Mutating a minibinder against a SEL1-like repeat protein

The target, a SEL1-like repeat protein from Alphaproteobacteria, or possibly one domain of it: MGCVDKELEAFVFERLSAARQGQKTALYDLGLLYSAGQGVEKNNIEAYKFFNLAARRGLKRAKVDLHDVSKIMKGTEIKEAKQKCKDWLHL

The starting binder, 86 residues with three helices: DDIDDLIDELIFIGRIIKRLKKRVARLQGGNVSDDDDDDDDDDDAELIQSSGSMSVSILMKIMMKLYEQAHTLIEEIKEKIKKKKQ

The predicted pose of the binder on its target:
Amino acid sequence: MGCVDKELEAFVFERLSAARQGQKTALYDLGLLYSAGQGVEKNNIEAYKFFNLAARRGLKRAKVDLHDVSKIMKGTEIKEAKQKCKDWLHL
Amino acid sequence: DDIDDLIDELIFIGRIIKRLKKRVARLQGGNVSDDDDDDDDDDDAELIQSSGSMSVSILMKIMMKLYEQAHTLIEEIKEKIKKKKQ
């Protein structure tokens, strides 16, 4: 907890910036970072959101990872993640 | 069932590790053949070539965390199976 990986945190910040511009590879990378809890706290809801957004942009790999993460999520979590996708898309 | 939920999470983690290993190998100039259950190999090349793509250092950090999670899940599954047989 006292050792913070500044490189991963800076990478997450940069990926967020690129993701807001619609870069599908950045969206997918964020899904991976949230699924592993690297640079951010592990969060399957955020992982689902970013995999879904990347898949909507045509990344076939993200479709597979979206399906896989959905299998380990509760229905309420998936509902929340879908709402977060809608919120992201209406910025 | 609890055991099934843990197995599903382990499968998920394993698939992510497999994809990250493939990205590392491609970044290091290797050819990687695998038996993926889809046809997204072109996506991997695109991910490697994209601006701001993950470095080997970042990929290794992610994989290390995922291996730790997988180890924990395997031990939990073993414990639950042992208790079920008692």

The site was mostly helical, with hydrophobic target residues (Phe11, Leu32, Leu33, Ala36, Ile72) lying among charged ones (Lys24, Asp29, Arg61, Asp65, Asp68). Nothing was measured in a laboratory: both the structures and the outcomes were computed. Below, residues belong to the binder unless labelled as the target's, and the parent sequence is the best design up to that point.

1. The first design combined p.Asp44Val and p.Ser51Pro. Asp44, in helix 2, had formed a salt bridge with target Arg61, and the loop backbone at Ser51 had hydrogen-bonded to target Arg15. The thing to know is that predicted binding strengthened, and both mutations were kept. Val44 made no lasting contact, while Pro51 added a backbone bond to target Gln23. Proline may have stiffened the loop in a useful shape.

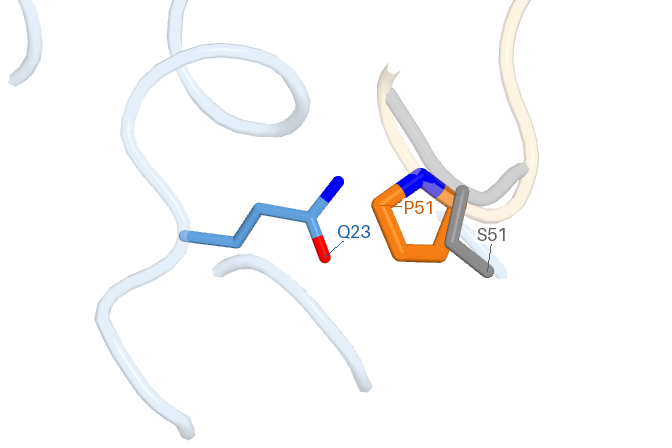
The p.Ser51Pro mutation, with the old side chain in gray, the new one in orange and target Gln23 in blue. In every panel, a dashed line is a polar contact in that particular model; the text counts only contacts that most of the models share.

2. Next came p.Arg23Val and p.Ser53Thr. Arg23, in helix 1, had paired with target Asp29, while loop residue Ser53 had grazed target Phe11. The computed guess was much weaker binding, so the parent sequence stayed. Neither new residue held a contact, and helix 2 lost some of its own. Removing the salt bridge was the likelier cause.

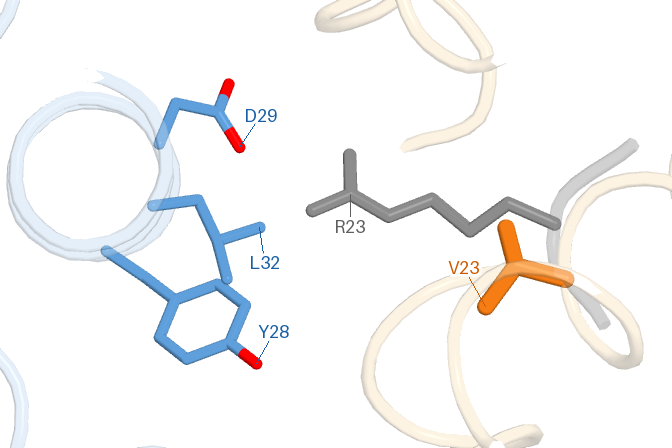
The p.Arg23Val mutation beside target Tyr28, Asp29 and Leu32.

3. This design carried p.Glu9Tyr and p.Glu46Ser. Glu9, in helix 1, had rested on target Ile72, and Glu46, in helix 2, had paired with target Lys24. If adopted, they were predicted to hold the target far more weakly, and both were dropped. Tyr9 hydrogen-bonded to target Lys42, but Ser46 lost the salt bridge and Asp43 lost its bonds to the target backbone, which probably outweighed that gain.

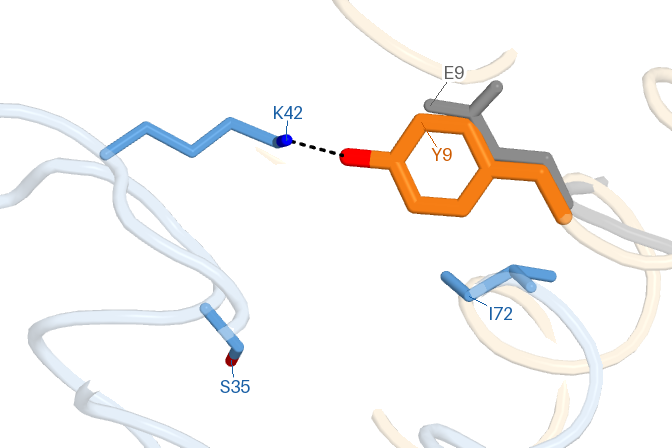
The p.Glu9Tyr mutation with target Ser35, Lys42 and Ile72.

4. Helix 3 received p.Ile62Leu and p.Leu66Tyr. Ile62 had touched target Leu33 and Gln38, and Leu66 had touched target Ala36. The predicted effect on binding was favorable, and both joined the parent sequence. Leu62 shifted from target Leu33 to target Leu32. Tyr66 kept the old packing and hydrogen-bonded to target Ser35 and the backbone of target Leu32. Its ring and hydroxyl plausibly suited this partly polar patch, though neither mutation was tested alone.

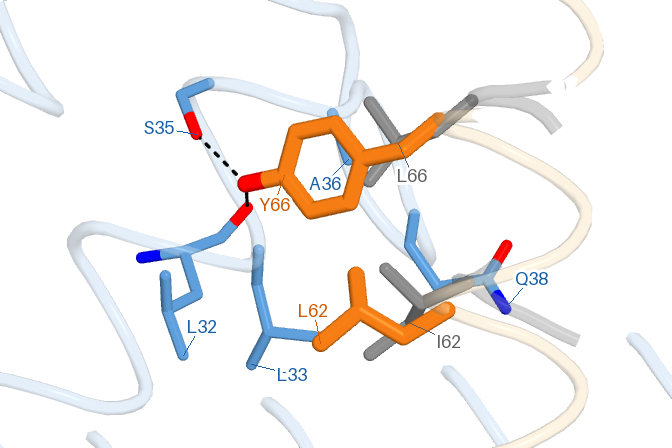
The p.Ile62Leu and p.Leu66Tyr mutations with target Leu32, Leu33, Ser35, Ala36 and Gln38.

5. Here p.Phe12Leu, p.Pro51Tyr and p.Gln69Tyr came together. Phe12, in helix 1, had nestled among target Ser35, Phe51, Asp65, Asp68 and Val69. Pro51 had bonded to target Arg15 and Gln23, and Gln69, in helix 3, to the backbone of target Ala36. The main point is that predicted binding fell sharply, and the design was discarded. No reliable arrangement of the complex emerged, so contacts could not explain why.

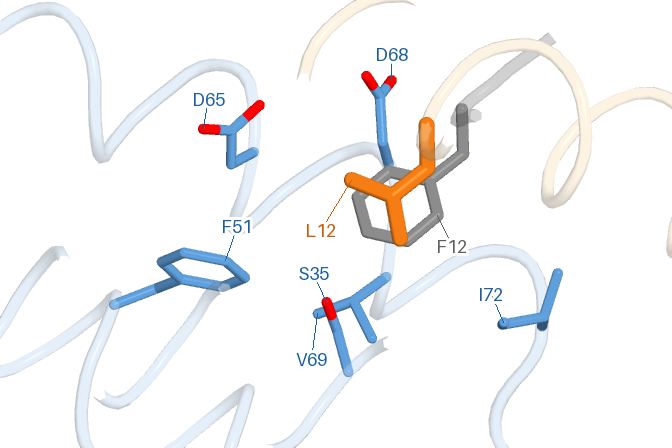
The p.Phe12Leu mutation with target Ser35, Phe51, Asp68 and Val69.

6. The mutations p.Arg19Gln and p.Glu46Phe each removed a charge. Arg19, in helix 1, had paired with target Asp65, and Glu46 with target Lys24. The expectation from modelling was much weaker binding, and neither was kept. The binder's placement was uncertain, so poorer charge matching was only a possible reason.

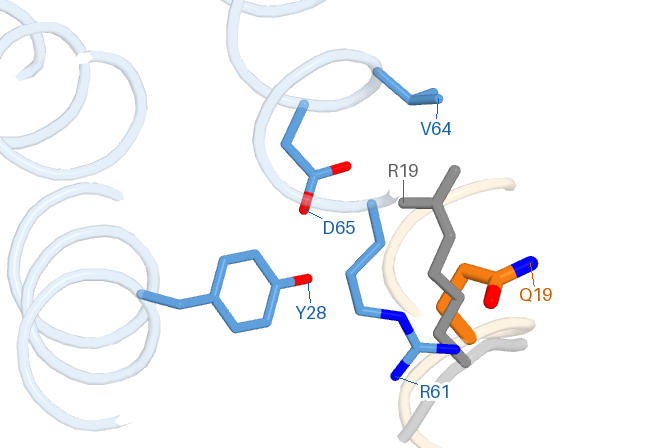
The p.Arg19Gln mutation, overlaid on the parent's pose, near target Tyr28, Arg61, Val64 and Asp65.

7. This design combined p.Leu20Lys, p.Ile58Leu and p.Gln69Pro. Leu20, in helix 1, had brushed target Leu32; in helix 3, Ile58 had touched target Phe11 and Gln69 target Ala36. Adopting them was predicted to loosen the hold greatly, so the parent sequence stood. No dependable pose was found. Proline may have disrupted helix 3, but its effect was not isolated.

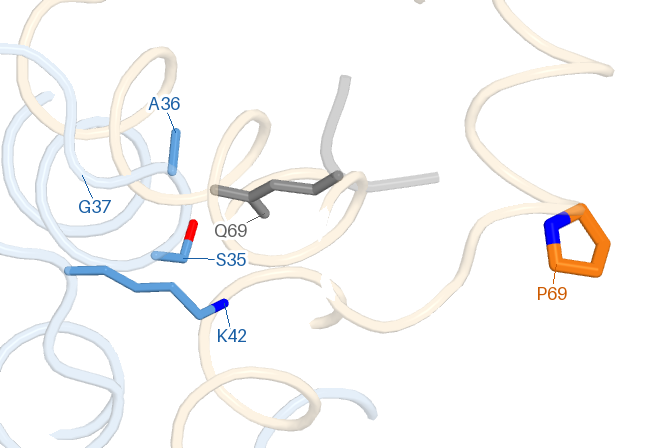
The p.Gln69Pro mutation, overlaid on the parent's pose, near target Ser35, Ala36 and Lys42.

8. Next were p.Pro51Ala, at the loop position bonded to target Arg15 and Gln23, and p.Lys65Phe, where helix 3 had met target Ala36. The computed effect on binding was unfavorable, and both were rejected. Phe65 lay against target Gln38, while Ala51 lost the bond to target Gln23, consistent with proline having shaped the loop.

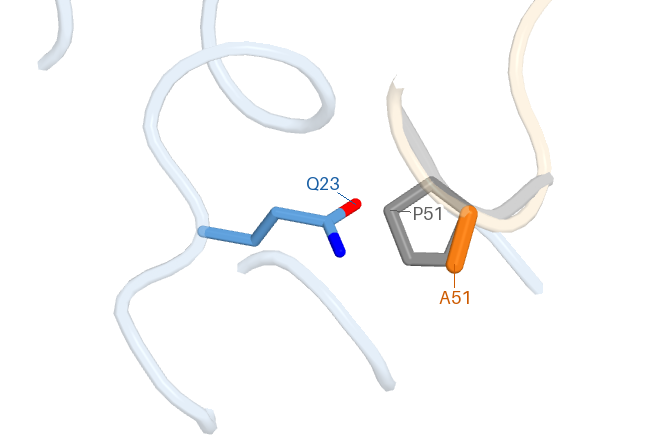
The p.Pro51Ala mutation beside target Gln23.

9. The pair p.Phe12His and p.Gln69Ile replaced the ring near target Phe51 and the amide bonded to target Ala36. The thing to note is that predicted binding hardly moved, so the parent sequence remained. His12 packed less widely but hydrogen-bonded to target Ser35, perhaps in compensation. Ile69 still touched target Ala36, suggesting that the amide's hydrogen bond was dispensable.

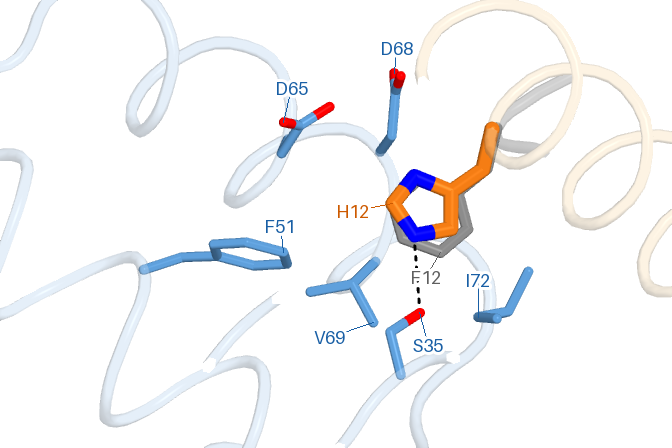
The p.Phe12His mutation with target Ser35, Phe51, Asp65 and Asp68.

10. With p.Arg19Lys and p.Glu46Asp, the partners of target Asp65 and Lys24 became shorter but kept their charges. The computed guess was roughly unchanged binding, and neither was retained. Asp46 preserved its salt bridge, whereas Lys19 did not. Positive charge at position 19 may therefore have mattered more than that particular pairing.

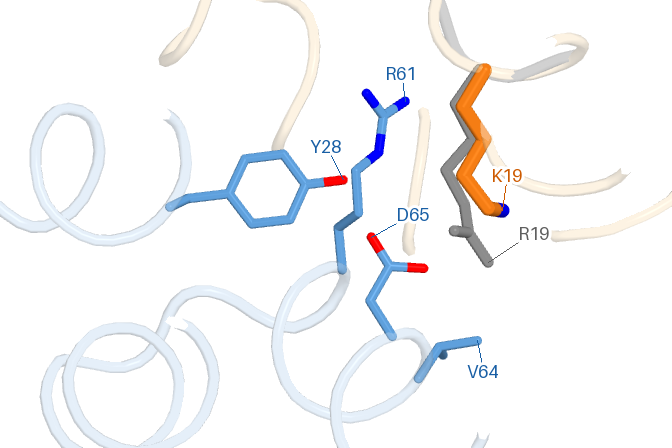
The p.Arg19Lys mutation with target Tyr28, Arg61, Val64 and Asp65.

11. This design introduced p.Arg15Tyr, p.Asp43Pro and p.Pro51Lys. Arg15, in helix 1, had paired with target Asp68. Asp43, in helix 2, had bonded to the backbone of target Lys60 and Arg61, and Pro51 to target Arg15 and Gln23. With these mutations, the modelled hold was far weaker, and all were dropped. The binder could not be placed with confidence. Proline cannot reproduce aspartate's side-chain hydrogen bonds, but any of the three could have been responsible.

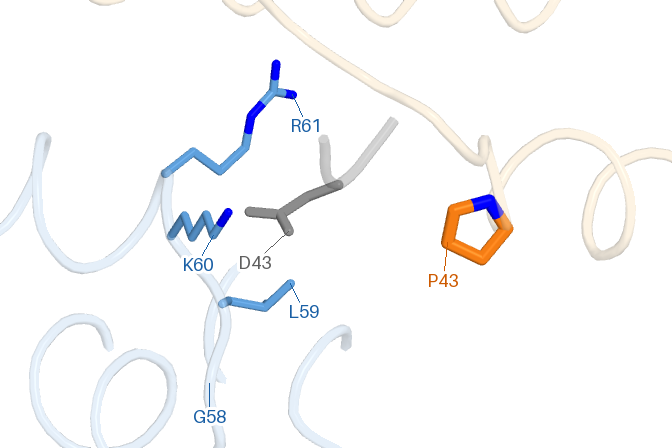
The p.Asp43Pro mutation, overlaid on the parent's pose, near target Leu59, Lys60 and Arg61.

12. Then came p.Gln49Asn, p.Lys65Ala and p.Gln69Met. Gln49, in helix 2, had lacked a regular partner, while Lys65 and Gln69 had both met target Ala36. The predicted effect on binding was favorable, and this design became the parent sequence. Asn49 stayed free of the target, Ala65 touched target Gln38, and Met69 lay on target Ala36. Elsewhere, Asp40 gained packing against target Arg61, and Lys61 paired with target Asp5. Nonpolar side chains may have seated helix 3 better, although no single mutation could be credited.

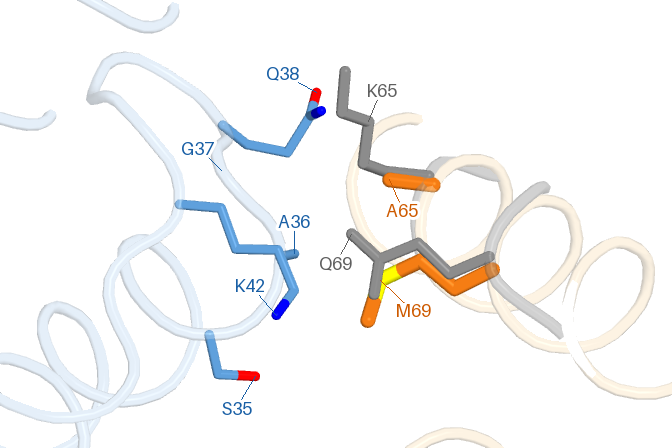
The p.Gln69Met and p.Lys65Ala mutations with target Ala36, Gln38 and Lys42.

13. This design joined p.Leu47Trp, p.Ser50Leu and p.Ile58Met. Leu47, in helix 2, had contacted target Thr25, Tyr28 and Arg61; loop residue Ser50 had hydrogen-bonded to target Thr25; and Ile58 had touched target Glu7 and Phe11. What mattered was a steep fall in predicted binding, so none was kept. Crowding by larger side chains was plausible, but there was no trustworthy pose to confirm it.

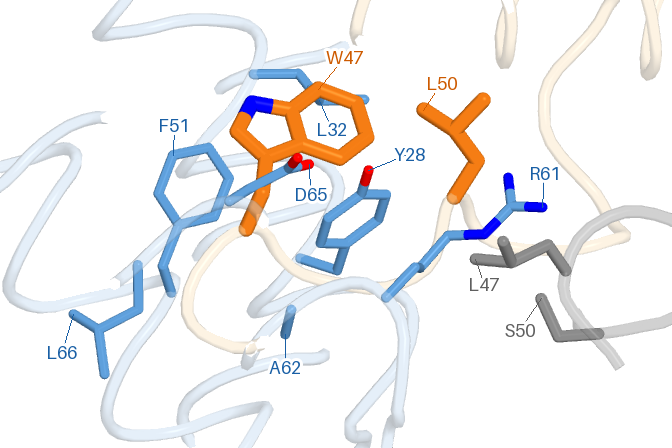
The p.Leu47Trp and p.Ser50Leu mutations, overlaid on the parent's pose, near target Tyr28, Leu32, Phe51 and Arg61.

14. In helix 1, p.Asp2Ser and p.Gln28Leu replaced residues without persistent target contacts. The expectation from modelling was about the same binding, and the parent sequence stayed. The new residues found no partners either, which probably explained the result.

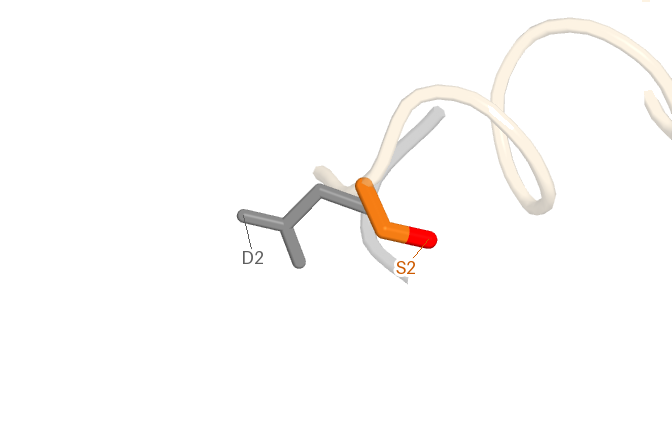
The p.Asp2Ser mutation, with no target residue near enough to draw.

15. Next came p.Asp8Ala and p.Met54Pro. Asp8, in helix 1, had paired with target Lys71, and loop residue Met54 had lain against target Phe11, Asp29 and Leu33. This design was predicted to hold the target about equally tightly and was not adopted. Ala8 lost the salt bridge, and Pro54 still touched target Phe11 and Asp29. Leu62 took over the contact with target Leu33, possibly offsetting the loss there.

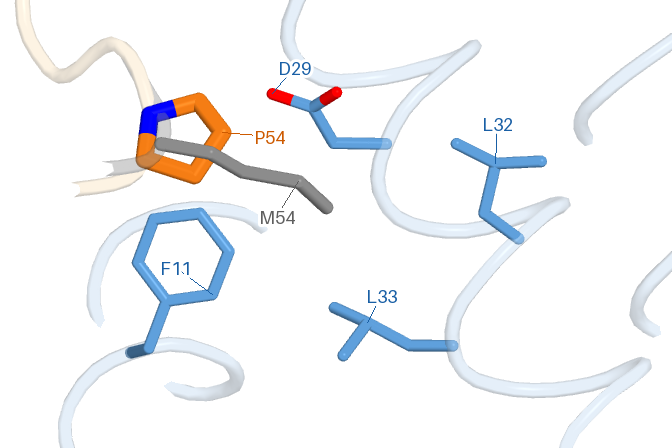
The p.Met54Pro mutation with target Phe11, Asp29, Leu32 and Leu33.

16. The mutations p.Glu9Met and p.Arg23Lys changed the partners of target Ile72 and Asp29, respectively. The computed effect on binding was unfavorable, and neither was carried forward. Met9 kept its packing, but Lys23 lost the salt bridge while remaining near the positive charge of target Arg61. Arginine's reach, beyond its charge alone, seemed to matter here.

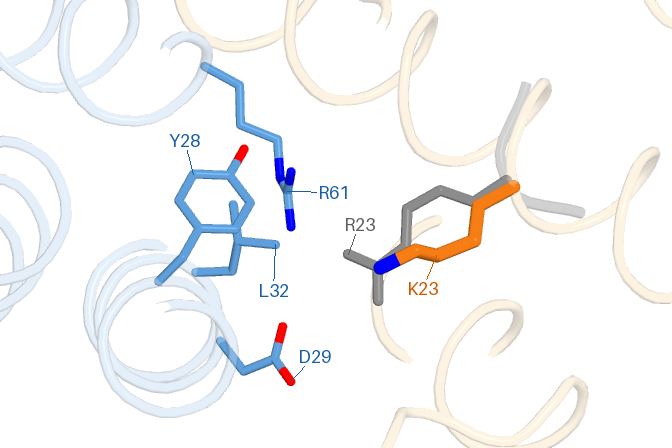
The p.Arg23Lys mutation with target Tyr28, Asp29, Leu32 and Arg61.

17. This design carried p.Asp43Ser and p.Leu62Ala. Asp43 had engaged target Leu59, Lys60 and Arg61, and Leu62 had touched target Leu32 and Gln38. The thing to know is that predicted binding weakened greatly, leaving the parent sequence in place. Both smaller residues only skimmed the target, and Asp40 lost its salt bridge with target Arg61. Lost hydrogen bonds and lost packing could each have contributed.

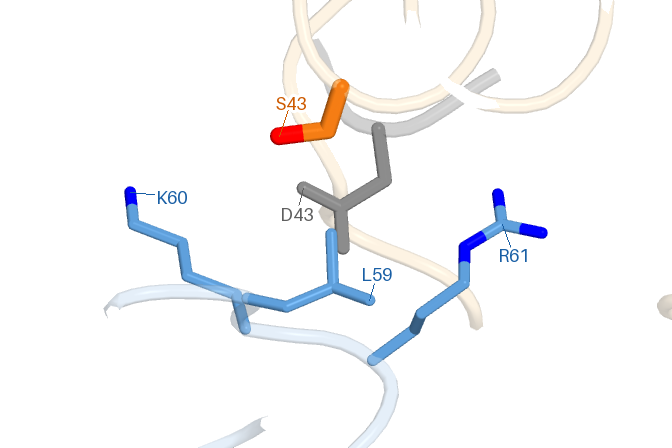
The p.Asp43Ser mutation with target Leu59, Lys60 and Arg61.

Design 12 was the best overall, with a confidently modelled interface and far better predicted binding than the start. It carried p.Asp44Val, p.Gln49Asn, p.Ser51Pro, p.Ile62Leu, p.Lys65Ala, p.Leu66Tyr and p.Gln69Met.

Its sequence: DDIDDLIDELIFIGRIIKRLKKRVARLQGGNVSDDDDDDDDDDVAELINSPGSMSVSILMKLMMAYYEMAHTLIEEIKEKIKKKKQ

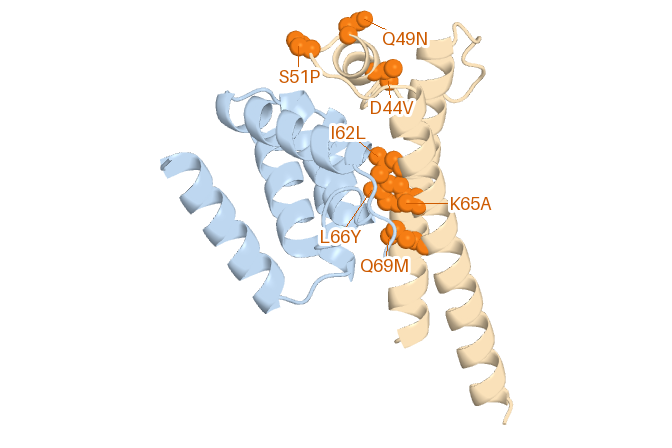
The final complex, with the target in pale blue, the binder in pale orange and the side chains that differ from the start as orange spheres.

Because mutations always came in groups, the preferences at single positions remain inferences. In helices 1 and 2, the predictions favored specific polar partners: Arg23 for target Asp29, Asp43 for the backbone of target Lys60 and Arg61, and either acidic residue at position 46 for target Lys24. They also favored a positive charge at position 19 and an aromatic ring at position 12.

In the loop, they favored Pro51, with its backbone bonded to target Arg15 and Gln23. Along helix 3, they favored Leu62 for packing, Tyr66 for packing and hydrogen bonding, a small residue at position 65 and methionine at position 69, all facing the target's stretch from Leu32 to Gln38. Positions 2, 8, 28 and 54 tolerated the changes tried. The predictions argued against removing the favored charges, shrinking Leu62, adding bulk at positions 47 and 50, or placing proline at helical positions 43 and 69.